# Tuning a minibinder against a YtkA-like protein

The target is a YtkA-like domain-containing protein from *Priestia koreensis*. Its binding site pairs a proline-containing loop with a neighboring stretch rich in histidine and methionine. A 67-residue minibinder meets it with two helices. All structures and binding outcomes here are computed predictions, and none comes from an experiment.

Target sequence: MKRIGVSVLVSVGILLASGCSNDTATEATVPKPIEVKFEIPKEVDTNKEEQLMIHVTQGTKNVNDADEVKFEIWKAGADEKSELIKATAAKKGMYAIQHRFSEAGVYFVQTHVTAHDMHNMPKTYVVAGDVPKAEVEKLTKDMDKEKSQHMPGHH

Starting binder: DFSLEEAIEFKLWFKQRYIINKEYVERKGDDSEKYQKLLKKYQKFIKLYEKLIKKLKKKQKKKKKKN

Each round makes mutations in the template, meaning the best binder so far.

## Round 1: Phe14→Ile + Leu52→Glu

Placed in the template, these mutations are predicted to weaken binding sharply. Binder Phe14 originally rests against target Pro33 and Met118, and binder Leu52 against target Val30. The variant has no reliable pose, perhaps because it gives up an aromatic ring and puts a charge beside a nonpolar residue.

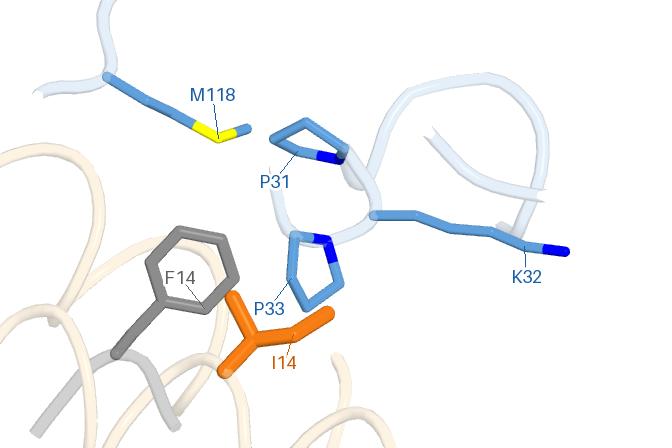
Phe14→Ile laid onto the earlier pose, with the old side chain gray, the new one orange, and target Pro31, Lys32, Pro33 and Met118 blue. Throughout, dashed lines are the polar contacts of just the one model drawn; the text goes by what most predictions agree on, which may be fewer bonds.

## Round 2: Phe10→Gln + Arg17→Glu + Leu38→Gly

Predicted binding puts this variant below the template. The binder shifts, with Gln10 keeping target Pro33 but losing Lys32, and binder Glu17 touching target Asn120 without arginine's hydrogen bond. Glycine has no side chain to replace leucine's contact with target Met118 and His119.

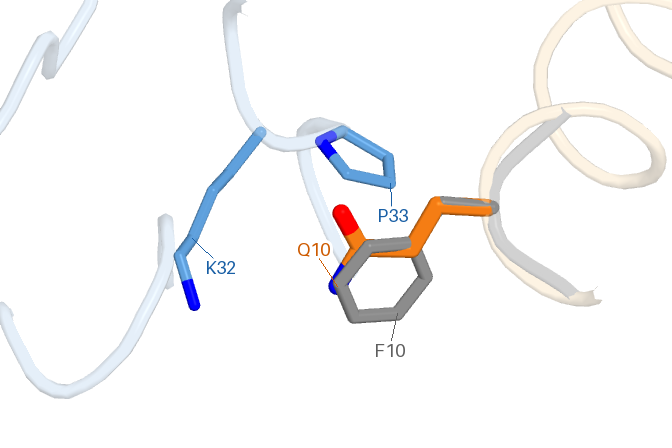
Phe10→Gln near target Lys32 and Pro33, with the old binder laid onto the new pose.

## Round 3: Phe10→Asn + Tyr35→Phe + Phe45→Trp

The modelled complex is likely tighter, and this variant becomes the template. Binder Trp45 lays a broader ring against the same target residues, Pro31, Asp117 and Met118, which may improve the fit. The binder's Asn10 retains target Pro33, while its Phe35 only grazes target His119. Two salt bridges and a hydrogen bond give way to extra packing elsewhere, and no single mutation can take the credit.

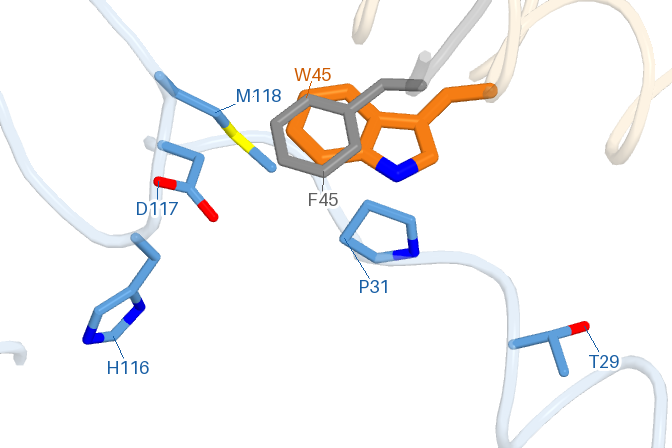
Phe45→Trp beside target Pro31, Asp117 and Met118.

## Round 4: Phe14→Tyr + Tyr24→Gln

Adding this pair shifts predicted binding strongly for the worse. Binder Tyr14 gains hydrogen bonds to the backbone of target Pro31 and Lys32, but the pose moves. At binder position 24, glutamine loses the ring's contact with target His112 and scarcely reaches Met121. New hydrogen bonds apparently need not repay lost packing.

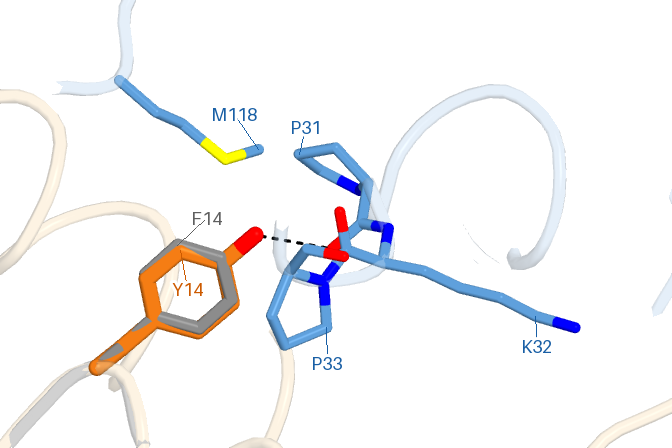
Phe14→Tyr near target Pro31, Lys32, Pro33 and Met118, shown in the new pose.

## Round 5: Phe2→Trp + Lys41→Ile + Leu48→Glu

The calculation ranks this trio below the template. Binder Trp2 keeps target Lys32 but lets go of Glu27 and Val30. Isoleucine cannot make lysine's salt bridge to target Asp117, and binder Glu48 only brushes target Val30. Salt bridges gained elsewhere seem not to compensate.

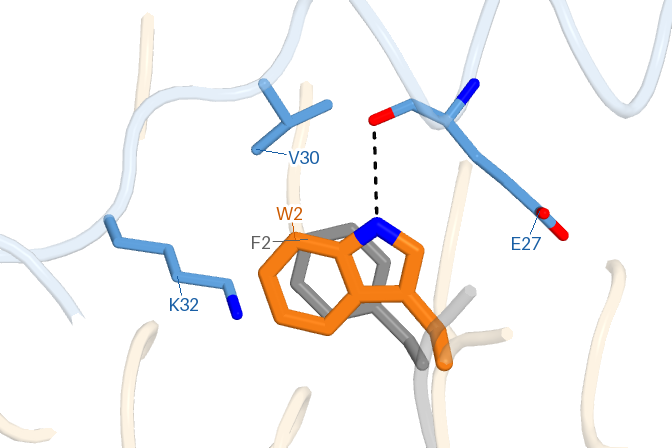
Phe2→Trp with target Glu27, Val30 and Lys32.

## Round 6: Phe2→Tyr + Phe14→Trp + Ile20→Trp

This complex is expected to be far looser than the template's. All three side chains grow, and no dependable pose emerges. Binder Phe14 sits among target Pro31, Pro33 and Met118, where tryptophan may fit poorly, though the other mutations could also be responsible.

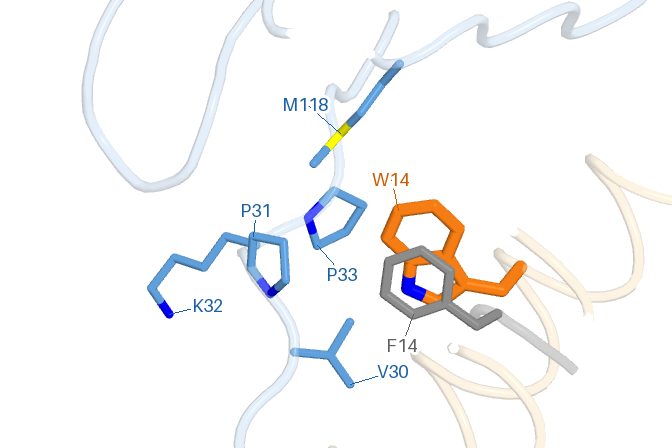
Phe14→Trp among target Pro31, Pro33 and Met118.

## Round 7: Asn10→Met + Arg17→Leu + Leu38→His

In the template, these changes greatly reduce predicted binding. Leucine cannot reproduce binder Arg17's hydrogen bond to target Asn120, and histidine brings a polar ring where binder Leu38 meets target Met118 and His119. The pose is too uncertain to tell what replaces those contacts.

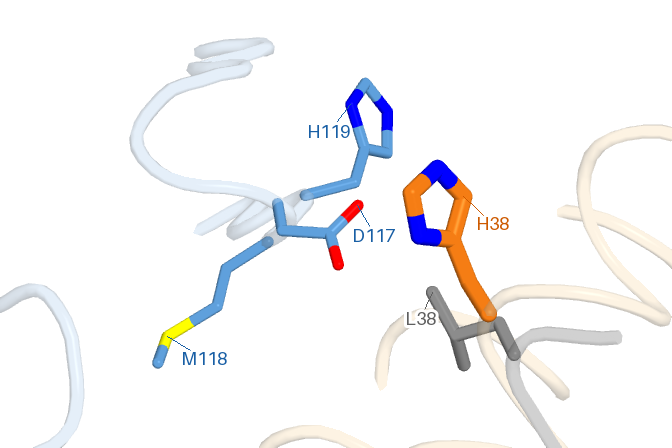
Leu38→His beside target Asp117, Met118 and His119.

## Round 8: Asp1→Gly + Leu52→Thr

Computed binding places this pair far below the template. Binder Asp1 had a backbone hydrogen bond to target Glu27, despite their like charges, and binder Leu52 leaned on target Thr26. The variant finds no convincing pose, a larger effect than these contacts readily explain.

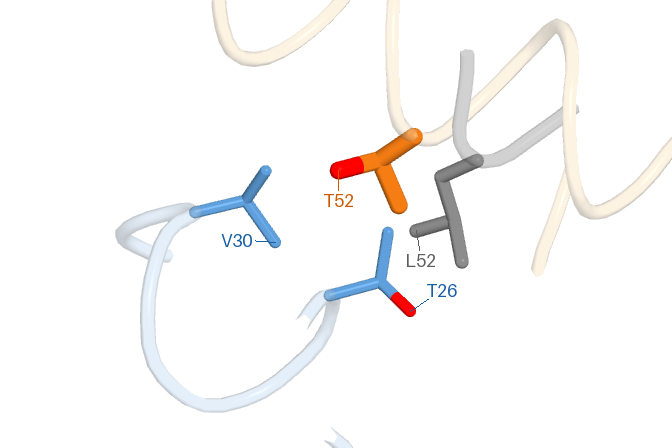
Leu52→Thr laid onto the earlier pose, near target Thr26 and Val30.

## Round 9: Ile20→Glu + Leu48→Gly

The predicted complex is tighter, so both mutations join the template. Binder position 20 skims target Met121 before and after, and glycine gives up most of leucine's contact with target Val30. Elsewhere, binder Asn21 gains packing against target His119, binder Leu38 trades that histidine for target Asp117, and binder Arg17 loses its hydrogen bond. The contacts offer no clear reason for the gain.

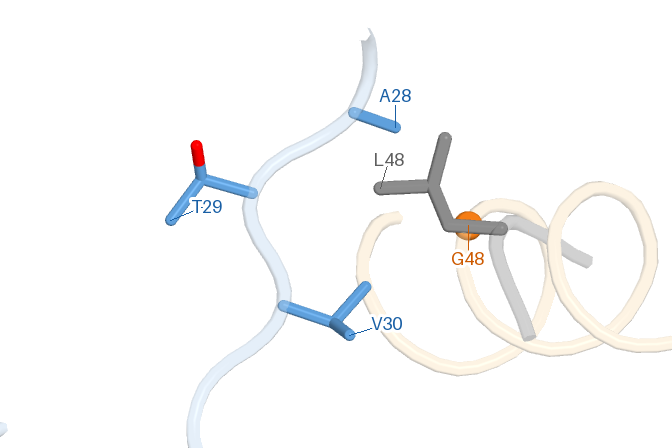
Leu48→Gly near target Ala28, Thr29 and Val30.

## Round 10: Glu9→Tyr + Leu52→Phe

Introducing these mutations moves predicted binding unfavorably. Both make new contacts: binder Tyr9 hydrogen-bonds to target Glu35, and binder Phe52 lies against target Glu27. However, the binder's Phe2 and Leu38 lose target Val30 and Asp117, respectively, which may outweigh the additions.

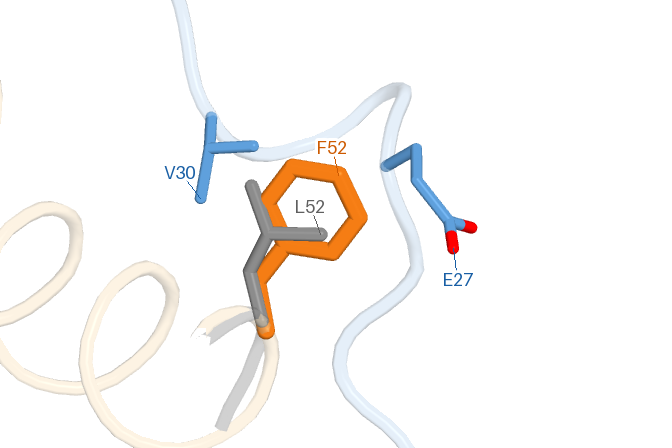
Leu52→Phe near target Glu27 and Val30, shown in the new pose.

## Round 11: Leu12→Asn + Asn21→Arg

The prediction sets this variant below the template. Binder position 12 has no lasting target contact either way. Binder Arg21 still hydrogen-bonds to target His119, but no longer to its backbone, and binder Leu38 loses target Met118. The shorter asparagine may suit that spacing better.

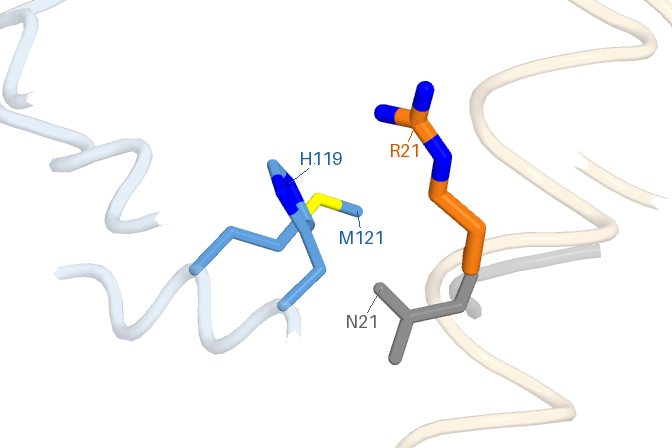
Asn21→Arg with target His119 and Met121.

## Round 12: Gln16→Arg + Tyr42→Met

The modelled complex is likely about as tight as before, and the template stays. Binder position 16 remains without a stable contact. Binder Met42 loses tyrosine's hydrogen bond to the target His119 backbone but nestles against both that residue and target Met118, so packing may substitute here.

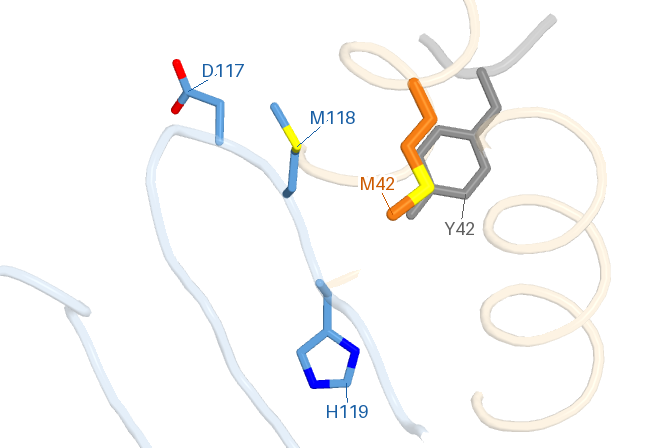
Tyr42→Met beside target Asp117, Met118 and His119.

## Round 13: Asn10→Asp + Tyr24→Glu

Putting these two acids into the template causes a large drop in predicted binding. Binder Asp10 leaves target Pro33, while binder Glu24 keeps target Met121 but loses His112. The pose shifts, and binder Glu6's salt bridge to target Lys32 breaks. Charged groups, being costly to bury, may be poor replacements at these packing positions.

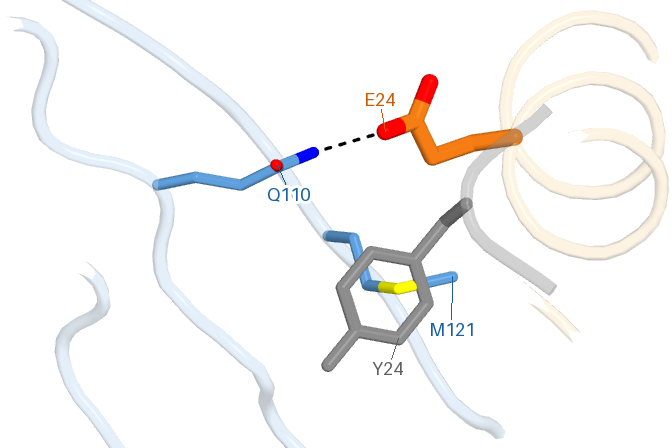
Tyr24→Glu near target Gln110 and Met121, shown in the new pose.

## Round 14: Phe14→Tyr + Arg17→Gln

This pair falls far below the template in computed binding. Binder Tyr14 again hydrogen-bonds to the target Pro31 backbone, and again the pose moves, suggesting that the hydroxyl needs a different seating. Binder Gln17 also loses most of arginine's contact with target Asn120.

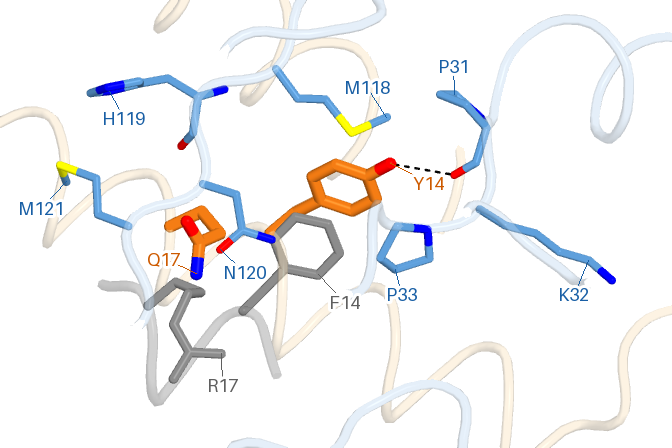
Phe14→Tyr + Arg17→Gln with target Pro31, Pro33, Met118 and Asn120.

## Round 15: Phe14→Leu + Tyr49→Thr

A much looser complex is predicted. Two aromatic rings leave the target's proline loop together, and no trustworthy pose remains. Threonine is probably too short to replace binder Tyr49, which both covers target Val30 and hydrogen-bonds to the target Pro31 backbone.

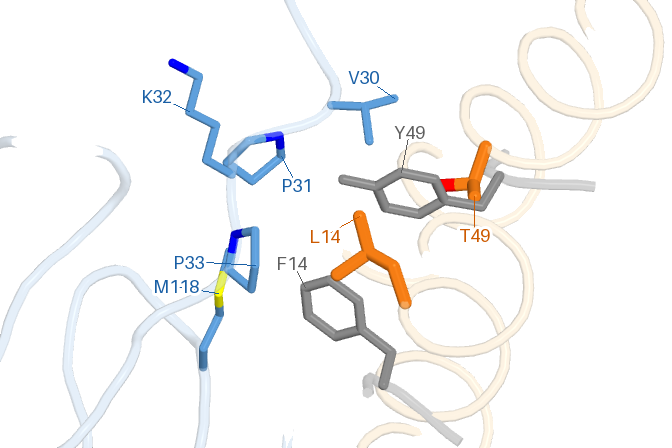
Phe14→Leu + Tyr49→Thr with target Val30, Pro31, Pro33 and Met118.

## Round 16: Phe2→Leu + Glu20→Met + Lys41→Val

These substitutions cut the template's predicted binding steeply. Binder Leu2 loses target Val30 and hardly reaches Lys32, and the salt bridges to target Asp117 and Lys32 both disappear. Binder Met20 settles against target Met121, but this and other gains apparently fall short.

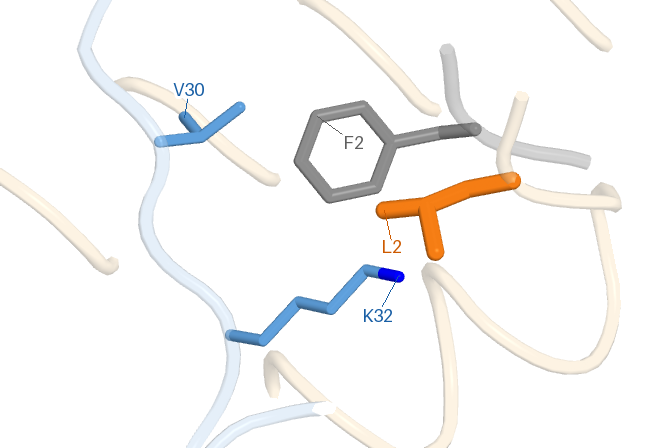
Phe2→Leu beside target Val30 and Lys32.

## Round 17: Phe2→Gln + Asn21→Pro + Tyr42→Arg

Modelling places this trio far beneath the template. The pose shifts, binder Gln2 loses target Val30, and binder positions 21 and 42 disengage, removing their hydrogen bonds to the target His119 backbone. Proline may also distort the first helix.

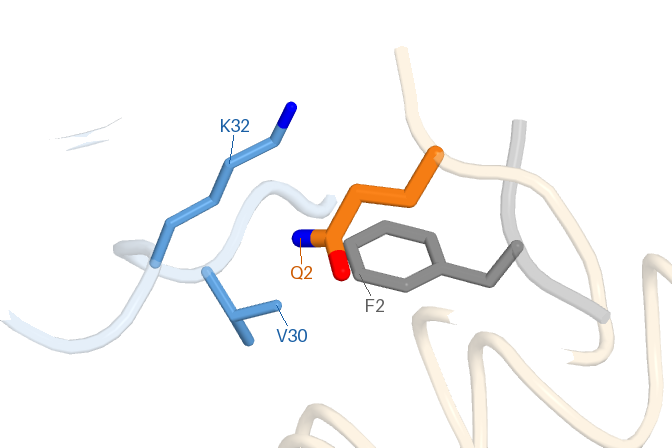
Phe2→Gln beside target Val30 and Lys32.

## Round 18: Gln16→Glu + Arg17→Asp

The complex is predicted to tighten, and both mutations are kept. Binder Asp17 hydrogen-bonds to target Asn120, where the template's arginine only rested. The binder's Phe14 gains target Lys32, and its Leu38 regains target His119. Binder Glu16 makes no persistent contact, though its charge could contribute.

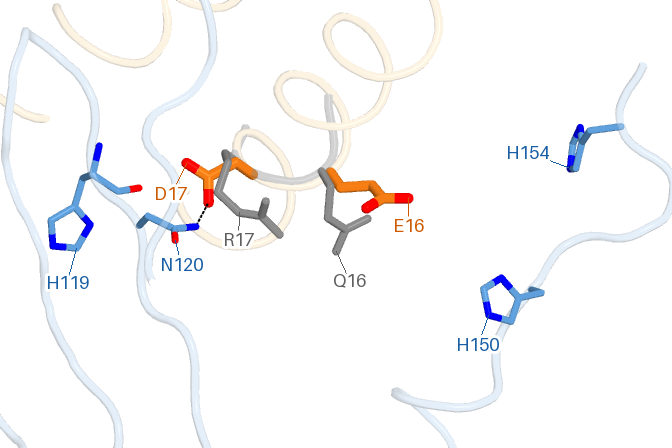
Gln16→Glu + Arg17→Asp with target His119, Asn120, His150 and His154.

## The final design

The round 18 variant is the best overall, with far better predicted binding than the start. It carries Phe10→Asn + Gln16→Glu + Arg17→Asp + Ile20→Glu + Tyr35→Phe + Phe45→Trp + Leu48→Gly.

Final binder: DFSLEEAIENKLWFKEDYIENKEYVERKGDDSEKFQKLLKKYQKWIKGYEKLIKKLKKKQKKKKKKN

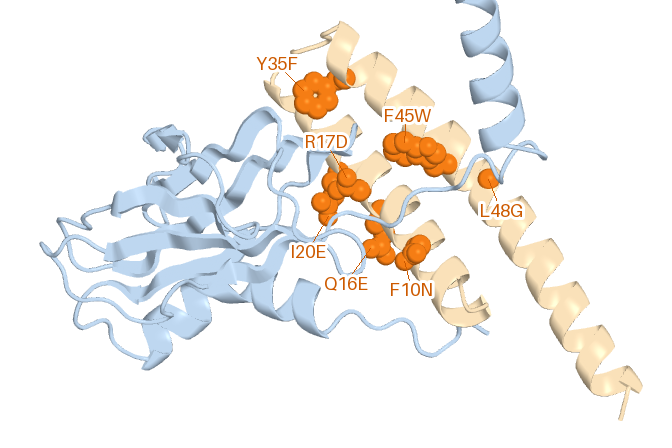
The final complex, with the target pale blue, the binder pale orange and side chains that differ from the start as orange spheres.

## What this target wants

The predictions favor aromatic packing around target Val30, Pro31, Pro33 and Met118, supplied by binder Phe2, Trp13, Phe14, Trp45 and Tyr49. The binder's Tyr24 and Leu38 extend that packing to target His112, Met121 and His119. Phenylalanine looks especially worth keeping at position 14: every variant replacing it fares far worse, although each carries other mutations too.

Around this core, the favored design has short polar side chains, binder Asp17 and Asn21, bonding to target Asn120 and His119. Binder Lys41 and Glu6 complement the charges of target Asp117 and Lys32, and binder position 42 appears to accept tyrosine or methionine.

The predictions argue against replacing binder Phe2, removing the charge at 41, swapping the ring at 24 for glutamine or glutamate, or putting arginine or proline at 21. They also caution against adding new contacts at the expense of the existing packing.